The binder covers the N-terminal end of a pentapeptide repeat-containing protein from Bacteroidota, a surface of strands, loops and a short helix that mixes hydrophobic and charged side chains. All structures and effects described here are predicted, with no input from binding measurements.

Target sequence, possibly one domain of the protein: MERIFIEDQDFDSRNMADFKWGYITYDHCAFTDCDLSNTDLSSIHFMDCRFTACNISNAKLQKTAFRNVYFKDCKMMGLLFDDCDDFLFEAGFEGCVLNFSSFARRKMKNTRFDNCTLSEVNFTLADLTSAIFEKCDLTGARFENTSLEKADFRTAYNYSINPEANKLKKAKFSLEGLPGLLEKYGIVIEI

Starting binder, a nanobody: QVQLQESGGGLVQAGGSLRLSCAASGNDFSLNNLGWYRQAPGKERELVAGITNGGIKYYADSVKGRFTISRDNAKNTVYLQMNSLKPEDTAVYYCAVLRSPGAQGPSDVAYWGQGTQVTVSS

Predicted complex (target, then binder):
């Protein structure tokens, strides 16, 4: 089946019913207030797209491509970005709820998370070199064998990152957040 | 029931243009999702372009940027503007009423037109 192509289209709840099957490429499309929860987005390519106030929770992302995609104010719980197509993967996130999602093994240098809830997110083996976690809640987020070189955690909170299991060279932390690097040692820190 | 009649096919040199038209009989044309399919010799019918009743247009990758689908609900007519034609565009072109918006395969077609031949010479 030949891949079909949709360009420069704005979608909302009134027109967003019909293109969830087959090989579809959305190019320069905007999705606003769309309910894509539990949707099979497998093999769909999103290029230069924006999602605003959408619910994408528990969608299937097998070989889904995200190439220069921006998510704002989206519910994105339980997403397995591990399953996404690797080619030119690039996404930014603002005001999103990503709880229980996974970015395991994902190459994500320079990725920006701004004011996101990232509870229980799996970053195991991800490359987050120079990533920015601006005002993000990282409660229960997993960092294991993760490259966090030059990553910026200065306004992030509730993280637990084992320095012996991750690459932290030149990573930035606030003084208030430093206890999150020491939880594995069971020490008491008084501020 | 809907009856569909294509026109505008013919012979054209590579790089040329054609405009196909498809007149539809029956009521409620504005509610229909419409498409153009083509069948080259020895191949199955394949989607070329679709247009939903809400006006969303979609295209096979092979024709993107060269072909434009449009509709005129007042005239019960759907069009296919074909520019920069190539010999591989040679086929019988069919107008179709689609069972759903965003339909792609021939099994998704509710009603077929008679077809019009397009031949692109090198």
């Amino acid at each position: 089946m030949e891949r079909i192509f949709i360009e420069d289209q704005d979608f909302d709840s009134r027109n967003m019913a019909d293109f969830k099957w087959g090989y579809i490429t959305y190019d320069h499309c905007a999705f606003t207030d769309c309910d894509l929860s539990n949707t099979d987005l497998s093999s769909i390519h999103f290029m230069d797209c924006r999602f605003t106030a959408c619910n994408i929770s528990n969608a299937k992302l097998q070989k889904t491509a995200f190439r220069n995609v921006y998510f704002k104010d989206c519910k994105m719980m339980g997403l397995l970005f591990d399953d996404c197509d690797d080619f030119l993967f690039e996404a930014g996130f603002e005001g999103c709820v990503l709880n229980f999602s996974s970015f395991a093994r994902r190459k994500m240098k320079n990725t920006r998370f701004d004011n996101c809830t990232l509870s229980e997110v799996n970053f195991t083996l991800a490359d987050l070199t120079s990533a920015i976690f601006e005002k993000c809640d990282l409660t229960g987020a997993r960092f294991e064998n993760t490259s966090l070189e030059k990553a910026d955690f200065r306004t992030a909170y509730n993280y637990s990152i084992n320095p012996e299991a991750n690459k932290l060279k030149k990573a930035k932390f606030s003084l208030e957040g430093l206890p999150g690097l020491l939880e594995k040692y069971g020490i008491v820190i008084e501020i | 029931q809907v009856q569909l009649q294509e026109s505008g096919g013919g012979l054209v040199q590579a790089g040329g243009s054609l405009r196909l038209s498809c007149a539809a009989s029956g009521n409620d044309f504005s509610l229909n999702n419409l498409g153009w399919y083509r069948q080259a010799p020895g191949k199955e019918r394949e989607l070329v372009a679709g247009i939903t009743n809400g006006g969303i247009k979609y295209y096979a990758d092979s024709v993107k940027g060269r072909f434009t689908i449009s509709r005129d609900n007042a005239k019960n007519t759907v069009y296919l503007q074909m520019n920069s034609l190539k010999p591989e565009d040679t086929a019988v072109y069919y107008c179709a009423v689609l069972r759903s918006p965003g339909a792609q395969g021939p099994s998704d077609v509710a009603y077929w037109g008679q077809g019009t031949q397009v031949t692109v010479s090198s």

Numbering runs sequentially along each chain, not by an antibody scheme. Each round makes swaps in the incumbent, the best binder so far, and is judged against it.

## Round 1

Does tyrosine in place of Lys57 favour or disfavour binding?

Prediction: It strongly favours binding. In the binder's CDR2, Lys57 only grazes the target's Ile6, whereas tyrosine packs against the target's Gln9 and hydrogen-bonds to it through its own backbone. The ring probably offers Gln9 a broader resting surface than a flexible lysine can. This variant becomes the incumbent.

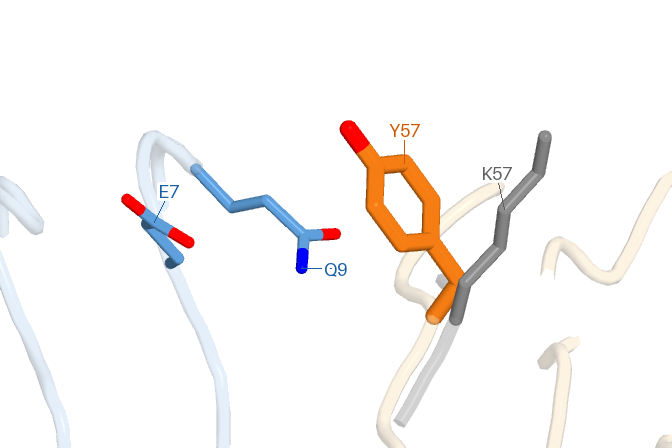
Tyrosine in place of Lys57 near Glu7 and Gln9, with the old side chain gray, the new one orange and target residues blue. In every panel, a dashed line is a polar contact in that particular model; the description keeps to bonds found in a majority of the models.

## Round 2

Should leucine in place of Tyr57, leucine in place of Pro101 and isoleucine in place of Gly102 leave binding intact?

Prediction: No, they change it much for the worse. No reliable bound arrangement emerges. The swaps remove the ring on the target's Gln9 and the CDR3 proline on its Asp18 and Phe19, so the cause could lie in either loop.

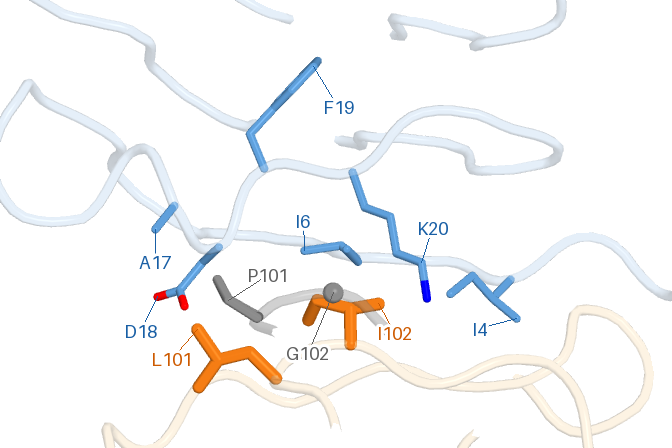
Leucine in place of Pro101 and isoleucine in place of Gly102, near target Ile4, Ile6 and Ala17 to Lys20.

## Round 3

Would you expect leucine in place of Tyr59 to destabilise the complex?

Prediction: Yes, it is likely destabilised. Position 59 keeps its backbone hydrogen bond with the target's Phe5. Elsewhere, binder Tyr58 reaches target Phe19, while binder Pro101 loses its backbone bond with target Lys20. That distant loss may matter, but the local contacts offer no explanation.

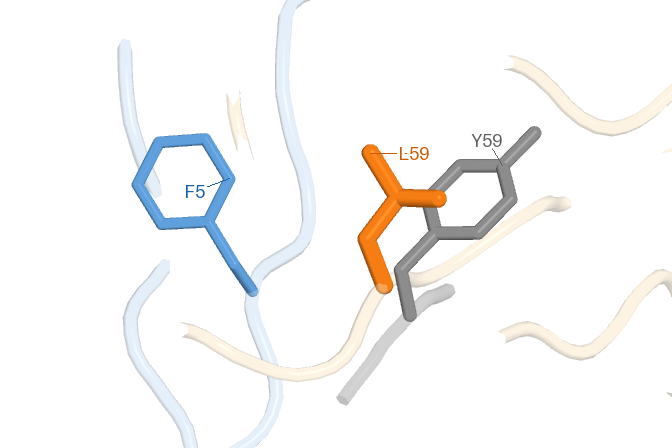
Leucine in place of Tyr59, beside target Phe5.

## Round 4

With asparagine in place of Gly54, glutamine in place of Ser100 and alanine in place of Val109, does binding go down?

Prediction: No, it goes up. Gly54 and Ser100 hardly reach the target. Asn54 now packs against its Asn15, while Gln100 lies against its Lys20 and hydrogen-bonds to its Asp18 backbone. Position 109 makes no lasting contact either way. Longer polar side chains plausibly bridge gaps, though no swap is isolated. All three enter the incumbent.

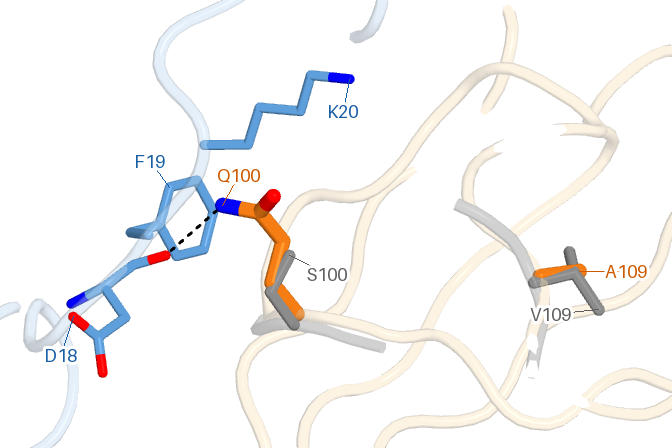
Glutamine in place of Ser100 and alanine in place of Val109, with target Asp18, Phe19 and Lys20.

## Round 5

Do methionine in place of Leu34, arginine in place of Tyr59 and phenylalanine in place of Gln104 improve, impair or maintain binding?

Prediction: They likely impair it greatly. Arg59 adds a salt bridge with the target's Glu7, and Phe104 reaches its Met1 as well as Ile4, but binder Ile56 loses target Phe19. Position 34, in CDR1, has no steady target contact before or after. These contacts do not explain so large a drop.

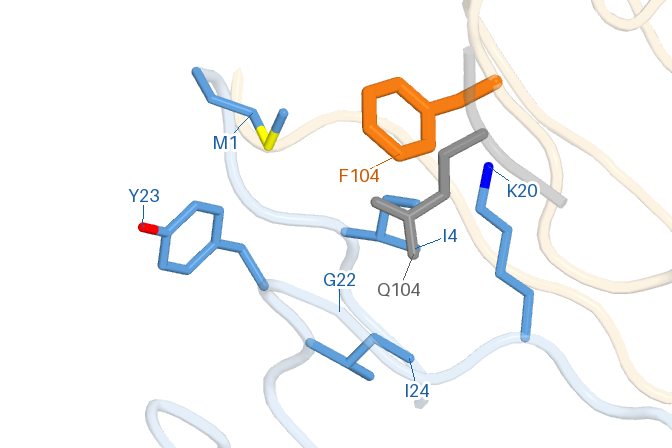
Phenylalanine in place of Gln104, near target Met1, Ile4 and Ile24.

## Round 6

Do phenylalanine in place of Tyr58, arginine in place of Tyr59 and phenylalanine in place of Gln104 favour or disfavour binding?

Prediction: They disfavour it. Position 58 still rests on the target's Ile4 and Ile6, Arg59 pairs with its Glu7, and Phe104 covers its Ile4 and Ile24. However, the binder loses Ile56's packing on Gln9, Gln100's bond to Asp18 and Asp108's salt bridge with Lys20. These losses may outweigh the gains.

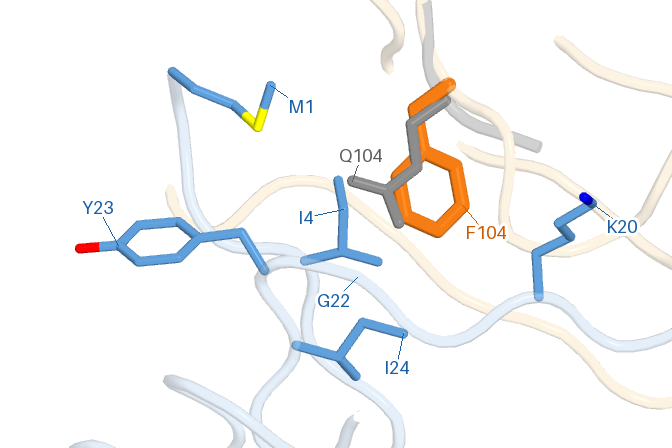
Phenylalanine in place of Gln104, with target Ile4, Lys20 and Ile24.

## Round 7

Should aspartate in place of Asn54, glutamate in place of Gln100 and isoleucine in place of Gly102 leave binding intact?

Prediction: No, it becomes far weaker. The binder finds no convincing position. Glutamate cannot donate a hydrogen bond to the target's Asp18 backbone and brings negative charge near that acid. Isoleucine may also strain the loop, but the effects cannot be separated.

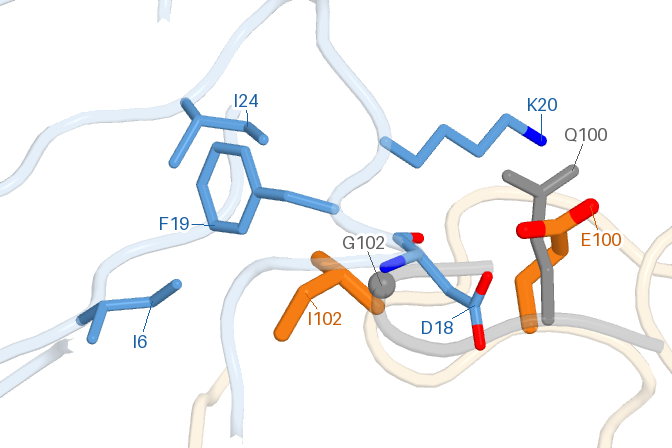
Isoleucine in place of Gly102 and glutamate in place of Gln100, near target Asp18, Phe19 and Lys20.

## Round 8

Would glycine in place of Asn54, lysine in place of Tyr57 and serine in place of Gln100 destabilise the complex?

Prediction: Yes, severely. The model gives no dependable complex. These reversions remove side chains that pack on the target's Asn15, Gln9 and Lys20, consistent with their collective value.

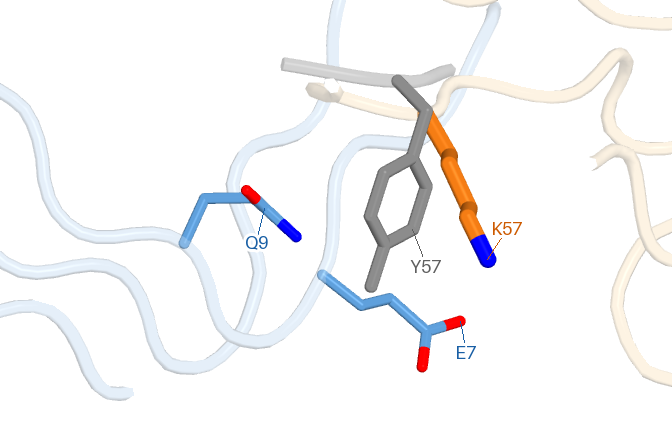
Lysine in place of Tyr57, near target Glu7 and Gln9.

## Round 9

With asparagine in place of Ile56, methionine in place of Pro101 and alanine in place of Gly102, does binding go down?

Prediction: Yes, sharply. Docking becomes uncertain. In the incumbent, Ile56 nestles among the target's Gln9, Phe11, Asn15 and Phe19, and Pro101 also touches Phe19. A polar asparagine probably suits those rings poorly, and methionine lacks proline's rigidity.

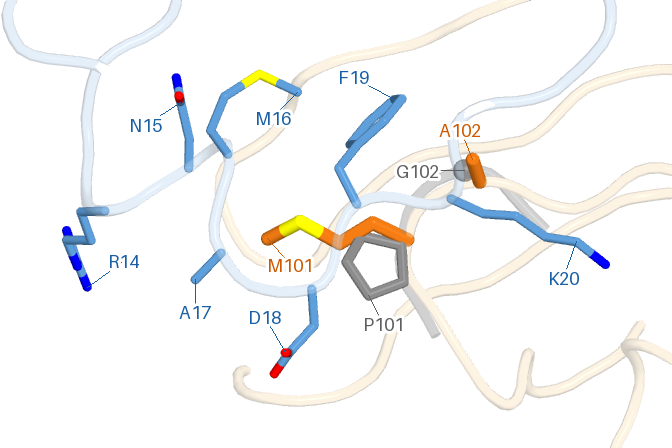
Methionine in place of Pro101 and alanine in place of Gly102, overlaid on the incumbent's pose near target Arg14 to Lys20.

## Round 10

Do glycine in place of Asn54, glycine in place of Gln100 and tyrosine in place of Gln104 improve, impair or maintain binding?

Prediction: They likely impair it badly. No trustworthy placement is found. The glycines strip away side chains touching the target's Asn15, Asp18 and Lys20, so tyrosine's merit near its Ile4 cannot be judged.

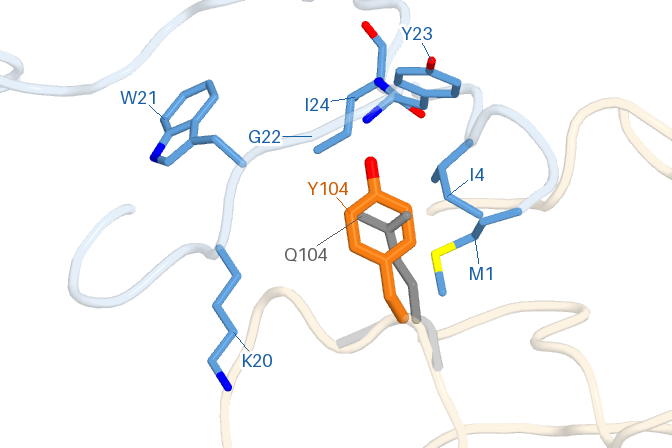
Tyrosine in place of Gln104, near target Met1, Ile4 and Lys20 to Ile24.

## Round 11

Do glutamine in place of Asn54, valine in place of Ile56 and glycine in place of Pro101 favour or disfavour binding?

Prediction: They disfavour it. Gln54 still meets the target's Asn15, but the shorter Val56 loses its Gln9 and Phe19. Gly101 forms backbone bonds with target Asp18 and Lys20 yet gives up proline's packing. Binder Gln104 gains a bond to target Tyr23, while binder Gln100 loses its own to Asp18. Thinner coverage of Phe19 is a plausible cost.

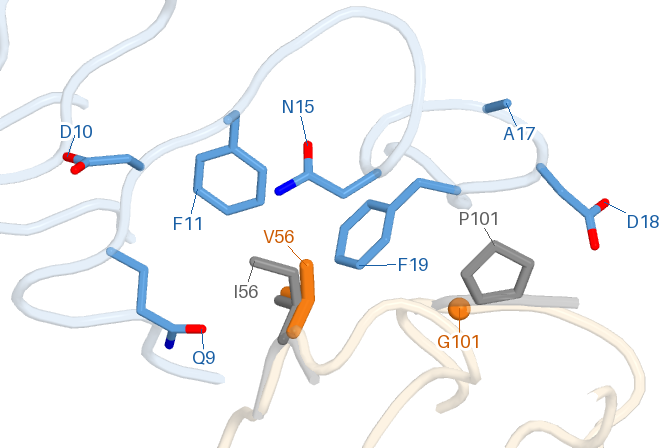
Valine in place of Ile56 and glycine in place of Pro101, near target Phe11, Asn15, Asp18 and Phe19.

## Round 12

Should asparagine in place of Gly55, histidine in place of Tyr59 and isoleucine in place of Pro101 leave binding intact?

Prediction: No, it suffers greatly. The binding geometry is unresolved. Gly55 merely brushes the target's Gln9, and Tyr59 binds through its backbone. Losing proline's fit against target Asp18 and Phe19 is one possible cause among the three swaps.

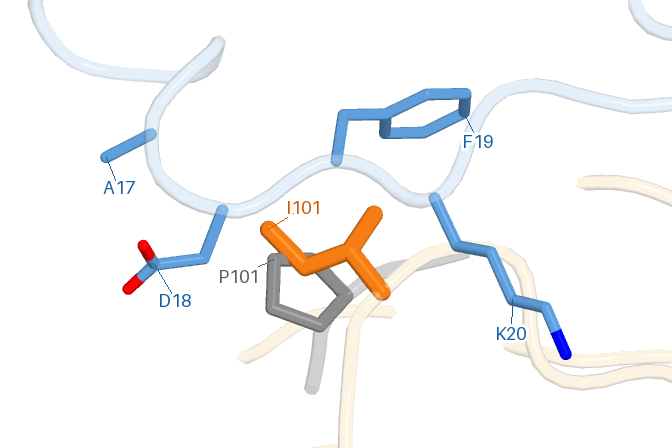
Isoleucine in place of Pro101, beside target Ala17 to Lys20.

## Round 13

Would glutamine in place of Ile56, phenylalanine in place of Tyr57 and glutamate in place of Ala103 destabilise the complex?

Prediction: Yes, very substantially. No credible complex forms in the model. Position 56 again turns polar beside the target's Phe11 and Phe19. The hydroxyl removed at 57 or the charge added at 103, where alanine just skims target Lys20, could also contribute.

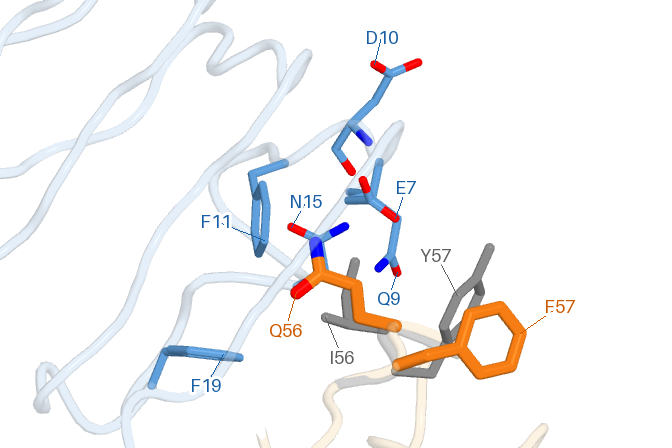
Glutamine in place of Ile56 and phenylalanine in place of Tyr57, overlaid on the incumbent's pose near target Gln9, Phe11 and Phe19.

## Round 14

With aspartate in place of Asn54, proline in place of Gly55 and tryptophan in place of Tyr59, does binding go down?

Prediction: No, it stays about level. Asp54 adds a salt bridge with the target's Arg14 and a hydrogen bond to its Asn15. Trp59 spreads over target Phe5 and Glu7, while Pro55, like glycine, hardly touches Gln9. The extra contacts bring no clear benefit, perhaps because burying charge or stiffening the loop offsets them. The incumbent stays.

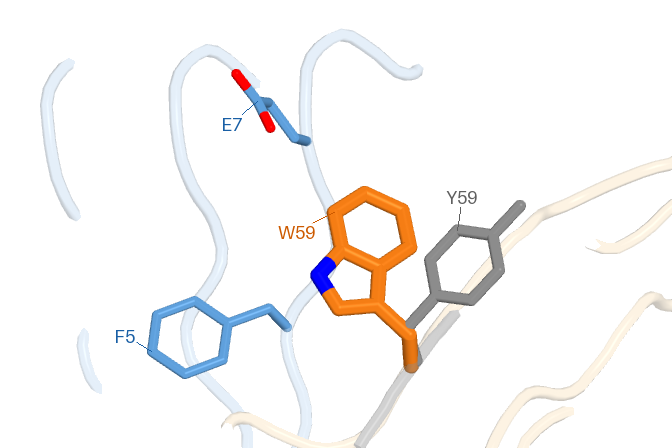
Tryptophan in place of Tyr59, beside target Phe5 and Glu7.

## Round 15

Do proline in place of Tyr58, asparagine in place of Gln100 and serine in place of Pro101 improve, impair or maintain binding?

Prediction: They likely impair it heavily. The binder has no well-defined seat. Proline removes the ring covering the target's Ile4 and Ile6 and may distort the binder's strand. The CDR3 swaps also alter both residues that grip target Asp18 to Lys20.

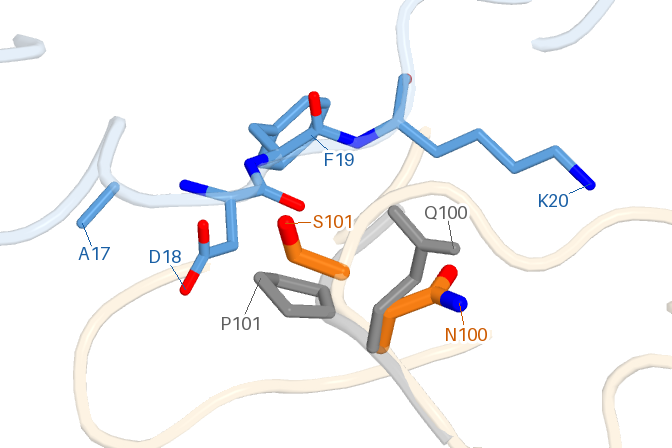
Serine in place of Pro101 and asparagine in place of Gln100, overlaid on the incumbent's pose near target Ala17 to Lys20.

## Round 16

Do arginine in place of Tyr59, leucine in place of Gly102 and phenylalanine in place of Gln104 favour or disfavour binding?

Prediction: They favour it. Arg59 pairs with the target's Glu7. Leu102 packs on target Ile4 and Phe19, where glycine offered almost nothing, although binder Ile56 lets go of Phe19. Phe104 extends from target Ile4 to Met1, Gly22 and Ile24, and its backbone bonds with Glu2. Binder Asp61 also leaves that like-charged Glu2.

Arg59 and Phe104 appeared in the poorer variants of rounds 5 and 6, which suggests that leucine completes a hydrophobic cluster, though it is never tried alone. All three enter the incumbent.

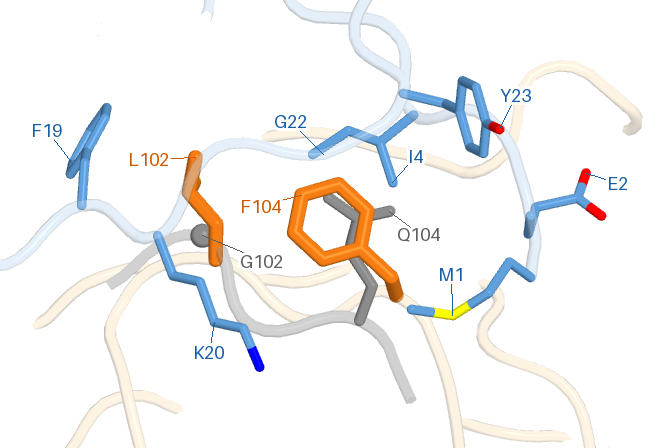
Phenylalanine in place of Gln104 and leucine in place of Gly102, near target Met1, Ile4 and Phe19.

## Round 17

Should phenylalanine in place of Tyr58 leave binding intact, or change it?

Prediction: It changes it for the better. The ring still covers the target's Ile4 and Ile6. Binder Leu102 now reaches Ile6 too, Phe104 gains target Lys20, and Gln100 bonds to the Asp18 backbone. Removing the hydroxyl may let the cluster around Leu102 close, an opportunity missing in round 6. This variant becomes the incumbent.

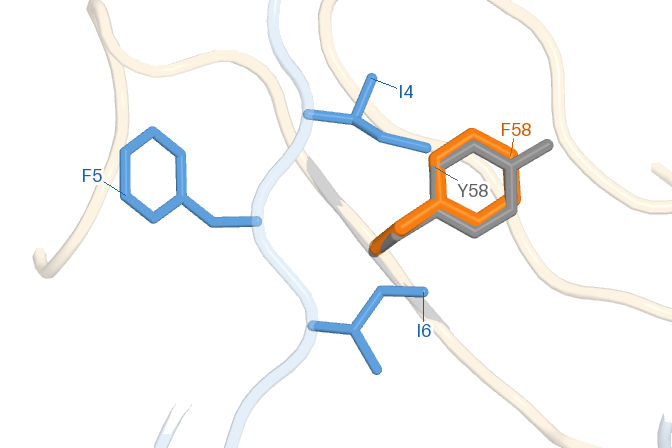
Phenylalanine in place of Tyr58, beside target Ile4, Phe5 and Ile6.

## Round 18

Would leucine in place of Tyr57 destabilise the complex?

Prediction: Yes, drastically. This swap alone leaves no reliable bound structure. Tyrosine's flat side chain seems to support the packing and backbone bond with the target's Gln9 in a way that neither leucine nor lysine matches. The incumbent stays.

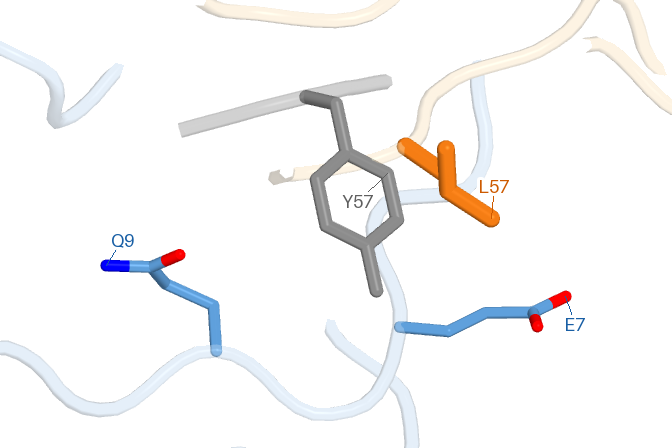
Leucine in place of Tyr57, near target Glu7 and Gln9.

## The overall best

The design from round 17 combines the swaps of rounds 1, 4, 16 and 17. It has a confidently modelled interface and is predicted to bind far better than the starting nanobody.

Final sequence: QVQLQESGGGLVQAGGSLRLSCAASGNDFSLNNLGWYRQAPGKERELVAGITNNGIYFRADSVKGRFTISRDNAKNTVYLQMNSLKPEDTAVYYCAVLRQPLAFGPSDAAYWGQGTQVTVSS

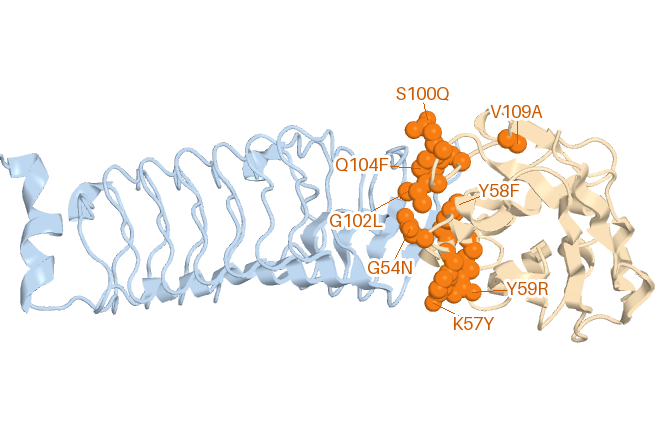
The final complex, with the target pale blue, the binder pale orange and side chains that differ from the start as orange spheres.

## What the target wants

In the binder's CDR2, the predictions favour tyrosine at 57 against the target's Gln9 and phenylalanine at 58 over its Ile4 and Ile6. Single swaps support both choices. The backbone at 59 pairs with target Phe5, and arginine there adds a salt bridge to Glu7.

Combined swaps give less direct support for hydrophobic Ile56 on target Phe11, Pro101 and Leu102 on Phe19, and Phe104 across Met1, Ile4 and Lys20 to Ile24. Around these, polar binder residues fit: Asn54 by target Arg14 and Asn15, Gln100 by Asp18, and Asp108 opposite Lys20.

The predictions argue against leucine or lysine at 57 and leucine at 59. More tentatively, they discourage polar or smaller residues at 56 and any replacement of Pro101. They favour hydrophobic side chains that fit together over extra contacts alone.